# Nanobody against RimM: which side chains suit the site?

The target is ribosome maturation factor RimM from Sphingomonadales, a bacterial protein that helps the small ribosomal subunit mature. The sequence used here may be just one domain of it.

Target, RimM: MSDRSVTLAVIIGAHGVTGEVRLKLFTDGVDSLKAHKRFNDGALTLKSVRDGPNGAIARFAEIADRTAAERVRGTELTVPRDALPPLAEGEYYHADLIGLPAVSTEGEALGSVVAVENFGAGDVIEIERPTGKRFMVPMFAVPEWGERVVIDAAFVE

The binder is a nanobody, a single antibody domain that reaches its target mainly through three loops, CDR1, CDR2 and CDR3.

Starting binder: QVQLVESGGGSVQPGGSLRLSCVVSGYTSGPNVYGWFRQVPGKGLEWVSGILVSKGRAYYADSVKGRFTISQDNAKNTVYLQMNSLKPEDTAMYYCAAIYFYYEENEVEVYWGKGTQVTVSS

The predicted pose of the binder on its target:
Amino acid sequence: MSDRSVTLAVIIGAHGVTGEVRLKLFTDGVDSLKAHKRFNDGALTLKSVRDGPNGAIARFAEIADRTAAERVRGTELTVPRDALPPLAEGEYYHADLIGLPAVSTEGEALGSVVAVENFGAGDVIEIERPTGKRFMVPMFAVPEWGERVVIDAAFVE
Amino acid sequence: QVQLVESGGGSVQPGGSLRLSCVVSGYTSGPNVYGWFRQVPGKGLEWVSGILVSKGRAYYADSVKGRFTISQDNAKNTVYLQMNSLKPEDTAMYYCAAIYFYYEENEVEVYWGKGTQVTVSS
């Protein structure tokens, strides 16, 4: 898969009996989804989205009842990368980093990025080695990203 | 419990210097990382500088690189921020942070000081 698509949410189940779905958002809130009309190369057309008591709740034109809603559990909602706002220099979307290969500043292959989270002091990326072991790196120790992330060798575990 | 106390803030004219200190107490082992952050009222928290405690490796935001220096004295559990060539845009409340990585829990804990005000004006 190319780097042309970005995942903004995932369907985690049906809501009610009329075809609404519950979403886990990978963005700041429901307003980020409202900016987009179509998802998944046009396969899903967003009709509404709102916050609900059990997470975000959305309606898609193509999902008309609970049976259809249950069948799409686990479906990621993607948009073309071009549909996102332009990034300023030094900015990144979390979704653009997840899945990238990681290398050290000394050239060692480290595995891949599996998570990006902010615990209150800026973003921290989590790297999973091929062995399955993980370690954490604050983003300020990542001098370069793009097709891969480059990790200051001082932080390699 | 972990406590952080910043000092060294104040008012200076553009081009002046200040040295911030942060004394950390109340823990059995040091953090993985110390950080300095700053905040202008009504704006988000901005990372300024960080230091990897185990190796003494320092990192800087582009806006302060060449003007600010972070350092540590691990025997005194103290981190410093030497701020030279200060500009009006450096005016902010400055916070020290002690950052702990818990690899088995996949969690990060951050402890903050109360902050020290830096004001750069003519």

Numbering runs sequentially along each chain, so it won't match the usual antibody schemes. Everything below, poses and binding outcomes alike, is computed from predicted interfaces; nobody has measured any of it.

The site is a mostly greasy surface with a few charges around it. On the target, Phe140, Ala141, Ala154 and Phe155 form one patch beside the acidic Asp152. Phe119, Ala121, Val124, Phe135, Met136 and Pro138 form another. In the starting model, CDR2 covers the first patch: binder Leu52 and Tyr59 both contact Phe155, while Arg57 forms a salt bridge with Asp152. CDR3 covers the second, with binder Phe101, Tyr103 and Val108 over the strands and Ile99 and Val110 against Ala121. Binder Val33, in CDR1, touches Phe140 and Phe155.

Each design below is compared with the incumbent, meaning the best design up to that point.

## Tyr103 to Trp

The change is Tyr103 to Trp, in CDR3. This design is predicted to be no different from the incumbent in binding, so Tyr103 stays.

In the incumbent, binder Tyr103 lies against target Phe135 and Met136. Trp keeps both neighbors and adds contact with target Glu157, while binder Phe101 picks up target Val124. One large aromatic replaces another, and the extra surface probably adds little because the character of the contact hardly changes.

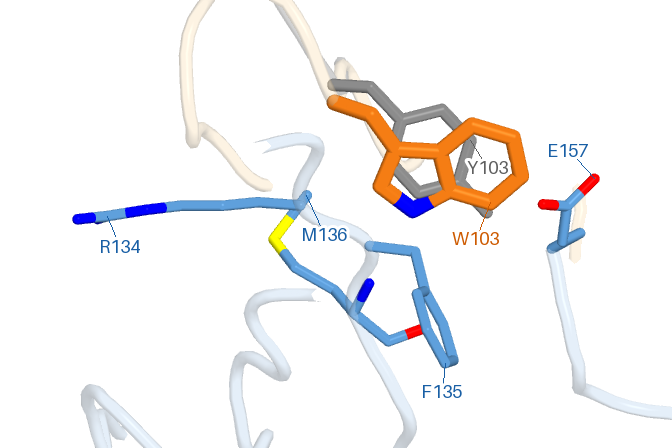
Close-up of Tyr103 to Trp, with the old side chain in gray, the new one in orange and target residues Arg134, Phe135, Met136 and Glu157 in blue. Here and below, any dashes link polar atoms that lie close in one sampled model; the description keeps to bonds found in a majority of the models.

## Tyr59 to Trp with Asn106 to His

Two changes arrive together: Tyr59 to Trp in CDR2 and Asn106 to His in CDR3. The predicted grip on the target tightens, and both changes carry forward into a new incumbent.

Binder Tyr59 already touches target Phe140, Ala141, Asp152 and Phe155, with a hydrogen bond to Asp152. Trp keeps all of that and reaches Ala154 too. At the other end, Asn106 had only glancing contact with the target, whereas His106 hydrogen-bonds to target Glu126 and rests against target Arg134. Both sets of new contacts look useful, but no design separates the two changes, so the gain belongs to the pair.

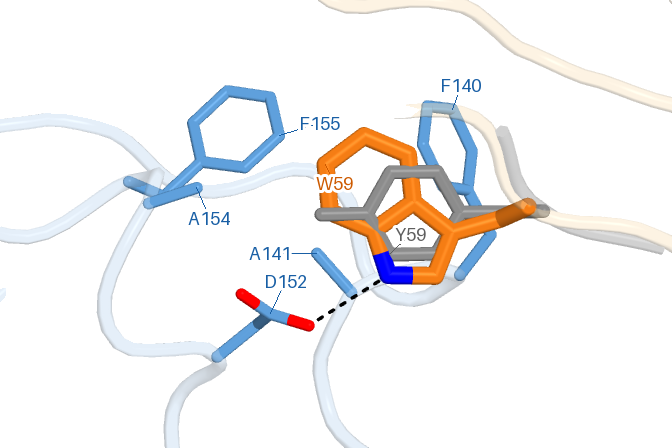
Close-up of Tyr59 to Trp, with target residues Phe140, Ala141, Asp152, Ala154 and Phe155.

## Leu52 to Tyr

Leu52 to Tyr, in CDR2, versus the incumbent: predicted to be far weaker. Leu52 stays.

Binder Leu52 sits against target Ala154 and Phe155. With Tyr there, the model no longer settles on a docked arrangement it can trust, so there are no new contacts to read. Tyr is larger than Leu and carries a polar hydroxyl, and a likely reading is that this greasy spot doesn't accommodate that combination.

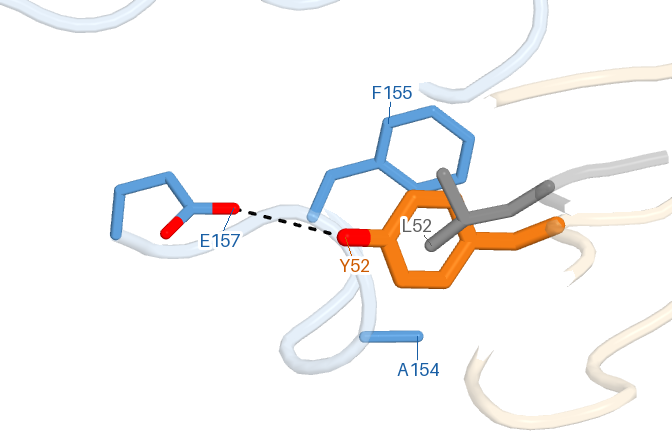
Close-up of Leu52 to Tyr, with target residues Ala154, Phe155 and Glu157.

## Trp59 to Asn with Ile99 to Val and Phe101 to Ile

Here three changes come at once: Trp59 to Asn in CDR2, plus Ile99 to Val and Phe101 to Ile in CDR3. In silico, affinity declines sharply relative to the incumbent, and none of the three is kept.

In the incumbent, binder Trp59 spans target Phe140, Ala141, Asp152, Ala154 and Phe155, Ile99 touches Ala121, and Phe101 covers Met136 and Pro138. The variant has no reliable pose. All three new side chains are smaller, and two aromatics disappear, so lost hydrophobic contact is a reasonable suspicion. Which change does the most damage can't be told from this design.

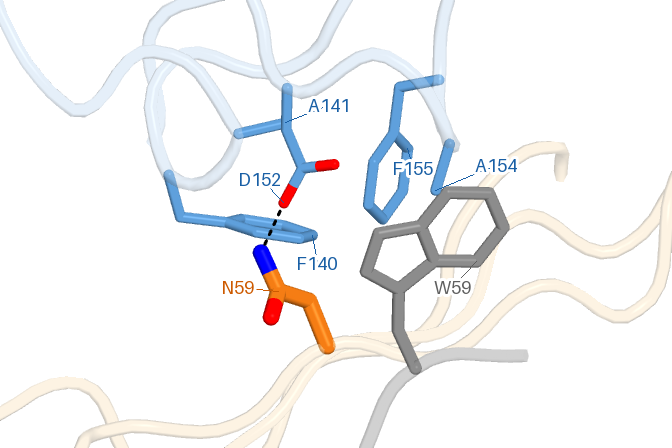
Close-up of Trp59 to Asn, with target residues Phe140, Ala141, Asp152, Ala154 and Phe155.

## Gly50 to Tyr with Glu107 to Gln and Val110 to Glu

The next design changes Gly50 to Tyr in CDR2, and Glu107 to Gln and Val110 to Glu in CDR3. If the binder takes on all three, its engagement with the target is likely to be badly impaired. The incumbent stands.

Binder Gly50 only grazes target Phe140, and Glu107 has similarly slight contact with target Phe119 and Met136. Val110 is more firmly placed, against target Ala121. Once more the model offers no dependable pose. Putting a charged Glu where a greasy Val meets an alanine is an obvious suspect, but a bulky Tyr in place of Gly could also be at fault, and the design doesn't separate them.

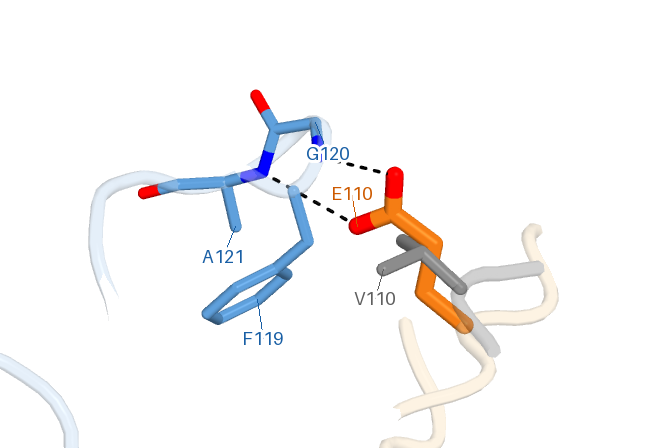
Close-up of Val110 to Glu, with target residues Phe119, Gly120 and Ala121.

## Leu52 to Ile

Back to CDR2, with Leu52 to Ile alone. This design is predicted to be a weaker binder than the incumbent, though the drop is less severe than with Tyr at the same position. Leu52 stays again.

Ile52 still touches target Ala154 and Phe155, the same two residues as Leu. What goes missing is nearby: binder Trp59 loses its hydrogen bond to target Asp152. Leu and Ile are equally greasy and equal in size but differ in branching, so the position seems sensitive to side-chain shape as well as polarity.

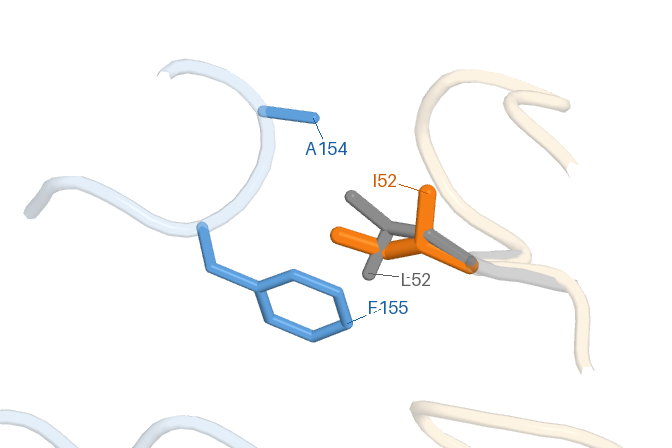
Close-up of Leu52 to Ile, with the old binder laid onto the new pose and target residues Ala154 and Phe155.

## Tyr103 to Asn

Position 103 in CDR3 returns, this time as Tyr103 to Asn. The predicted grip on the target tightens, and Asn103 joins Trp59 and His106 in the new incumbent.

Binder Tyr103 made only packing contacts, with target Phe135 and Met136. Asn103 still touches Phe135, and its side chain now hydrogen-bonds to the backbone of Met136 and to Glu157. A small polar side chain probably suits this spot because it can form those bonds. Trp, tried earlier, also reached Glu157 but without a hydrogen bond, and it brought no gain.

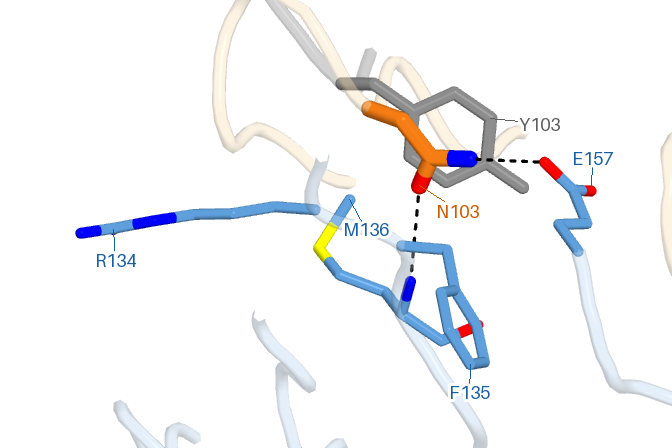
Close-up of Tyr103 to Asn, with target residues Arg134, Phe135, Met136 and Glu157.

## Pro31 to Ile with Arg57 to Lys

This design pairs Pro31 to Ile in CDR1 with Arg57 to Lys in CDR2. Versus the incumbent, the prediction is equivalent binding, so neither change is carried forward.

Pro31 has no steady contact with the target, and neither does Ile31 in this model. Lys57 keeps the salt bridge to target Asp152 that Arg57 made, though it gives up contact with target Ala154. Since Lys and Arg are both positively charged, a near-even result is unsurprising.

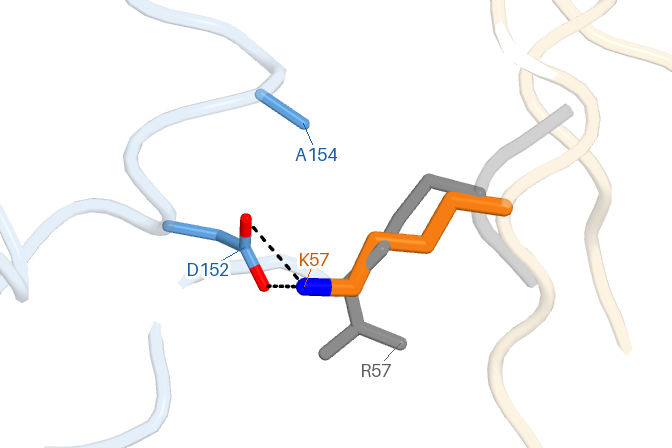
Close-up of Arg57 to Lys in the design that also carries Pro31 to Ile, with target residues Asp152 and Ala154.

## Arg57 to Lys

Now Arg57 to Lys by itself. In silico, its affinity is on par with the incumbent, and Arg57 remains.

The contacts repeat those of the previous design: the salt bridge to target Asp152 survives and the contact with Ala154 goes. The acidic partner appears to be satisfied by either positive side chain.

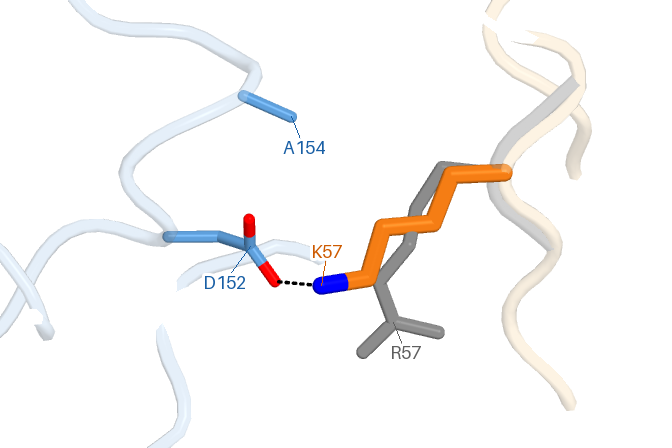
Close-up of Arg57 to Lys alone, with the old binder laid onto the new pose and target residues Asp152 and Ala154.

## Val33 to Ile with His106 to Trp and Glu107 to Val

Three changes again: Val33 to Ile in CDR1, and His106 to Trp and Glu107 to Val in CDR3. Model output points to severely impaired binding to the target, and the incumbent is unchanged.

On contacts alone, this is puzzling. Ile33 keeps target Phe140 and Phe155 and adds Pro138. Trp106 touches a broad set of target residues: Ala115, Phe119, Val124, Ile125, Glu126 and Met136. Against that, the hydrogen bond from His106 to target Glu126 is gone, as is its contact with Arg134, and binder Val108 loses Val124. Those losses may matter, but the contacts don't fully explain so large a drop, and no single change can be blamed. More contact isn't always better predicted binding.

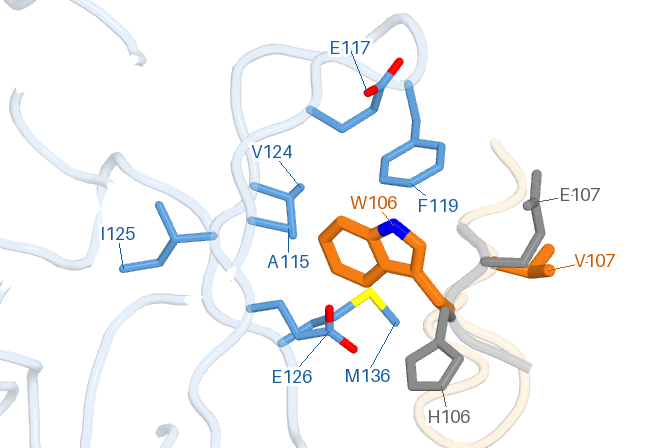
Close-up of His106 to Trp and Glu107 to Val, with target residues Ala115, Glu117, Phe119, Val124, Ile125, Glu126 and Met136.

## Tyr34 to Arg

Tyr34 to Arg is a single change in CDR1. The design is predicted to bind no differently from the incumbent, so Tyr34 stays.

Neither Tyr34 nor Arg34 has steady contact with the target. With nothing nearby to gain or lose, a flat result makes sense.

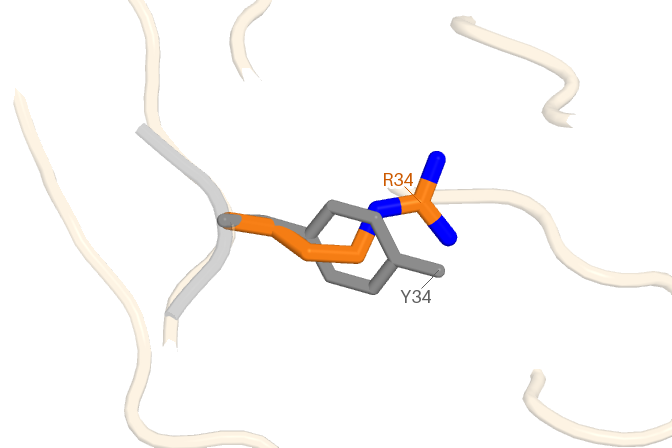
Close-up of Tyr34 to Arg, where no target residue is close enough to be drawn.

## Pro31 to Ile with Tyr34 to Arg and Arg57 to Lys

This design combines Pro31 to Ile and Tyr34 to Arg in CDR1 with Arg57 to Lys in CDR2. The predicted grip on the target tightens, and all three changes carry forward, alongside Trp59, Asn103 and His106.

Ile31 now rests against target Phe155 and Glu157, which it did not do when paired with Lys57 alone. Lys57 holds the salt bridge to target Asp152 and, this time, the contact with Ala154. Arg34 still touches nothing on the target. There are losses too: Asn103 drops its hydrogen bond to Glu157, His106 its packing against Glu126, and Val108 its contact with Val124. The new greasy contact at position 31 may help, but the contacts don't show why the trio gains when Tyr34 to Arg, Arg57 to Lys, and the Ile31 and Lys57 pair each came out level.

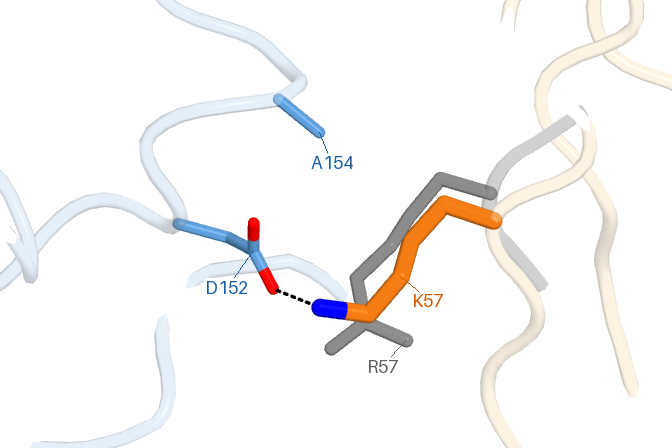
Close-up of Arg57 to Lys in the three-change design, with target residues Asp152 and Ala154.

## Leu52 to Ile with Val108 to Gln

Leu52 to Ile comes back, joined by Val108 to Gln in CDR3. Versus the incumbent: far weaker, by prediction. Both changes are dropped.

Binder Leu52 contacts target Ala154 and Phe155, and Val108 contacts target Phe119 and Met136. The variant gives no pose worth trusting. Ile52 alone was already predicted to be weaker in an earlier background. Polar Gln facing a greasy pair may add to the harm, but Val108 to Gln was never tested alone.

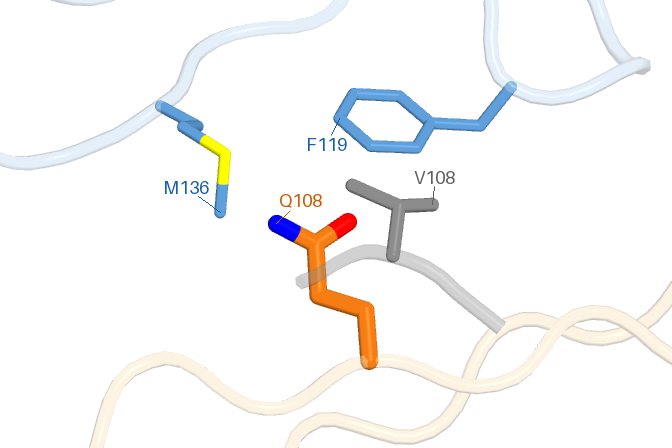
Close-up of Val108 to Gln, with the variant laid onto the earlier design's pose and target residues Phe119 and Met136.

## Trp59 to Glu

A single change in CDR2, Trp59 to Glu. In silico, affinity declines steeply relative to the incumbent, and Trp59 stays.

Binder Trp59 contacts target Phe140, Ala141, Asp152 and Phe155 and hydrogen-bonds to Asp152. Glu59 keeps only Phe140 and places a negative charge close to the negative Asp152. The whole pose shifts, and binder Val33, Leu52 and Phe101 each lose a contact as well. Like charges repel, which together with the lost aromatic surface probably accounts for much of the drop.

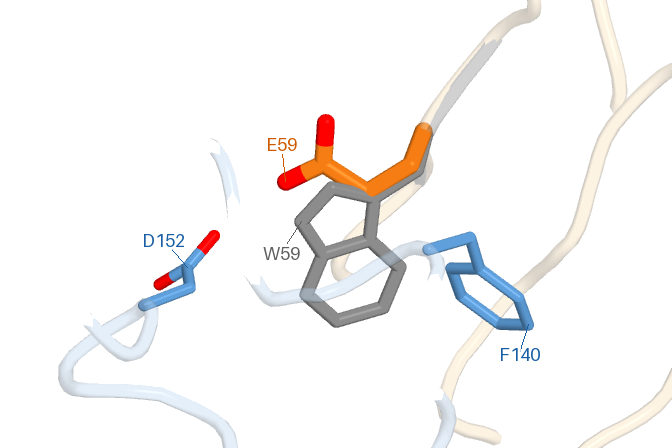
Close-up of Trp59 to Glu, with the old binder laid onto the new pose and target residues Phe140 and Asp152.

## Lys57 to His

Last comes Lys57 to His in CDR2. If the binder takes on this change, its engagement with the target will likely be preserved, neither better nor worse, so Lys57 stays.

His57 swaps the salt bridge with target Asp152 for a hydrogen bond and keeps contact with Ala154. Nearby, binder Trp59 gains Ala154 while Leu52 loses it. A polar partner for Asp152 seems to be enough here.

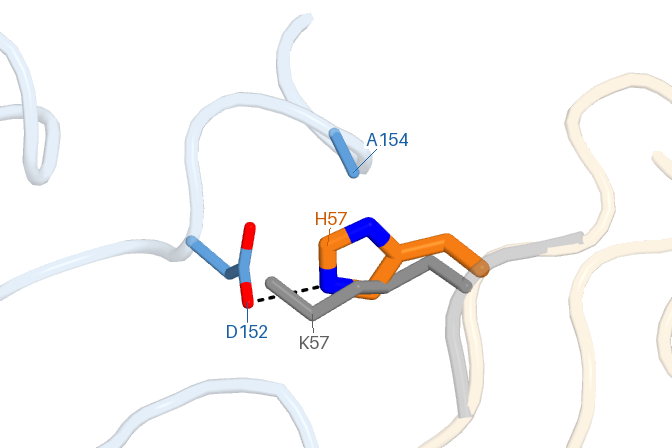
Close-up of Lys57 to His, with target residues Asp152 and Ala154.

## The best design

The overall best is the design that brought in Ile31, Arg34 and Lys57 on top of Trp59, Asn103 and His106. It is predicted to bind far better than the starting nanobody, and its modelled interface is confident.

Final binder: QVQLVESGGGSVQPGGSLRLSCVVSGYTSGINVRGWFRQVPGKGLEWVSGILVSKGKAWYADSVKGRFTISQDNAKNTVYLQMNSLKPEDTAMYYCAAIYFYNEEHEVEVYWGKGTQVTVSS

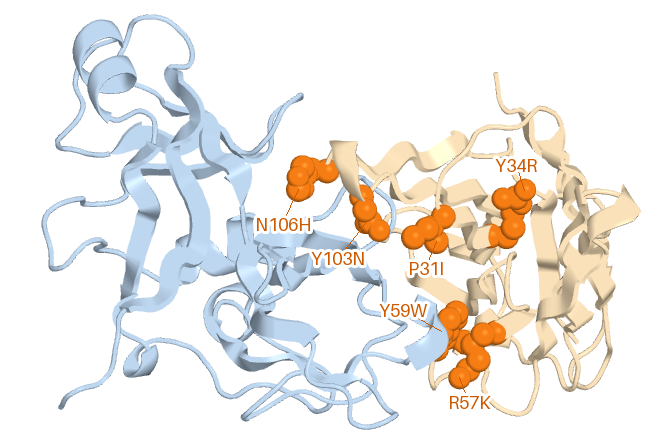
The whole final complex, with the target in pale blue, the binder in pale orange and the side chains that differ from the start as orange spheres.

## What this target wants from a binder

The predictions favor a greasy core with polar contacts placed around it.

In CDR2, position 59 wants a large aromatic. Trp covers target Phe140, Ala141 and Phe155 while hydrogen-bonding to Asp152, and the acidic replacement fares far worse. Position 52 wants Leu specifically: Ile is predicted to be weaker and Tyr much weaker. Position 57 is more forgiving, since Arg, Lys and His all partner target Asp152 at about the same predicted strength. An acidic side chain near Asp152 is best avoided.

In CDR3, position 103 favors a small polar Asn that can hydrogen-bond to the backbone of target Met136, over Tyr or Trp. His106, bonded to target Glu126, looks favorable, though it arrived together with Trp59. Keeping Ile99, Phe101, Val108 and Val110 greasy is the cautious choice: every design that altered them did far worse, but always alongside other changes.

In CDR1, Val33 sits well against target Phe140 and Phe155. Ile31 can add contact with Phe155, but its benefit is seen only in combination. Arg34 has no steady target contact, and its part in the final gain remains unexplained.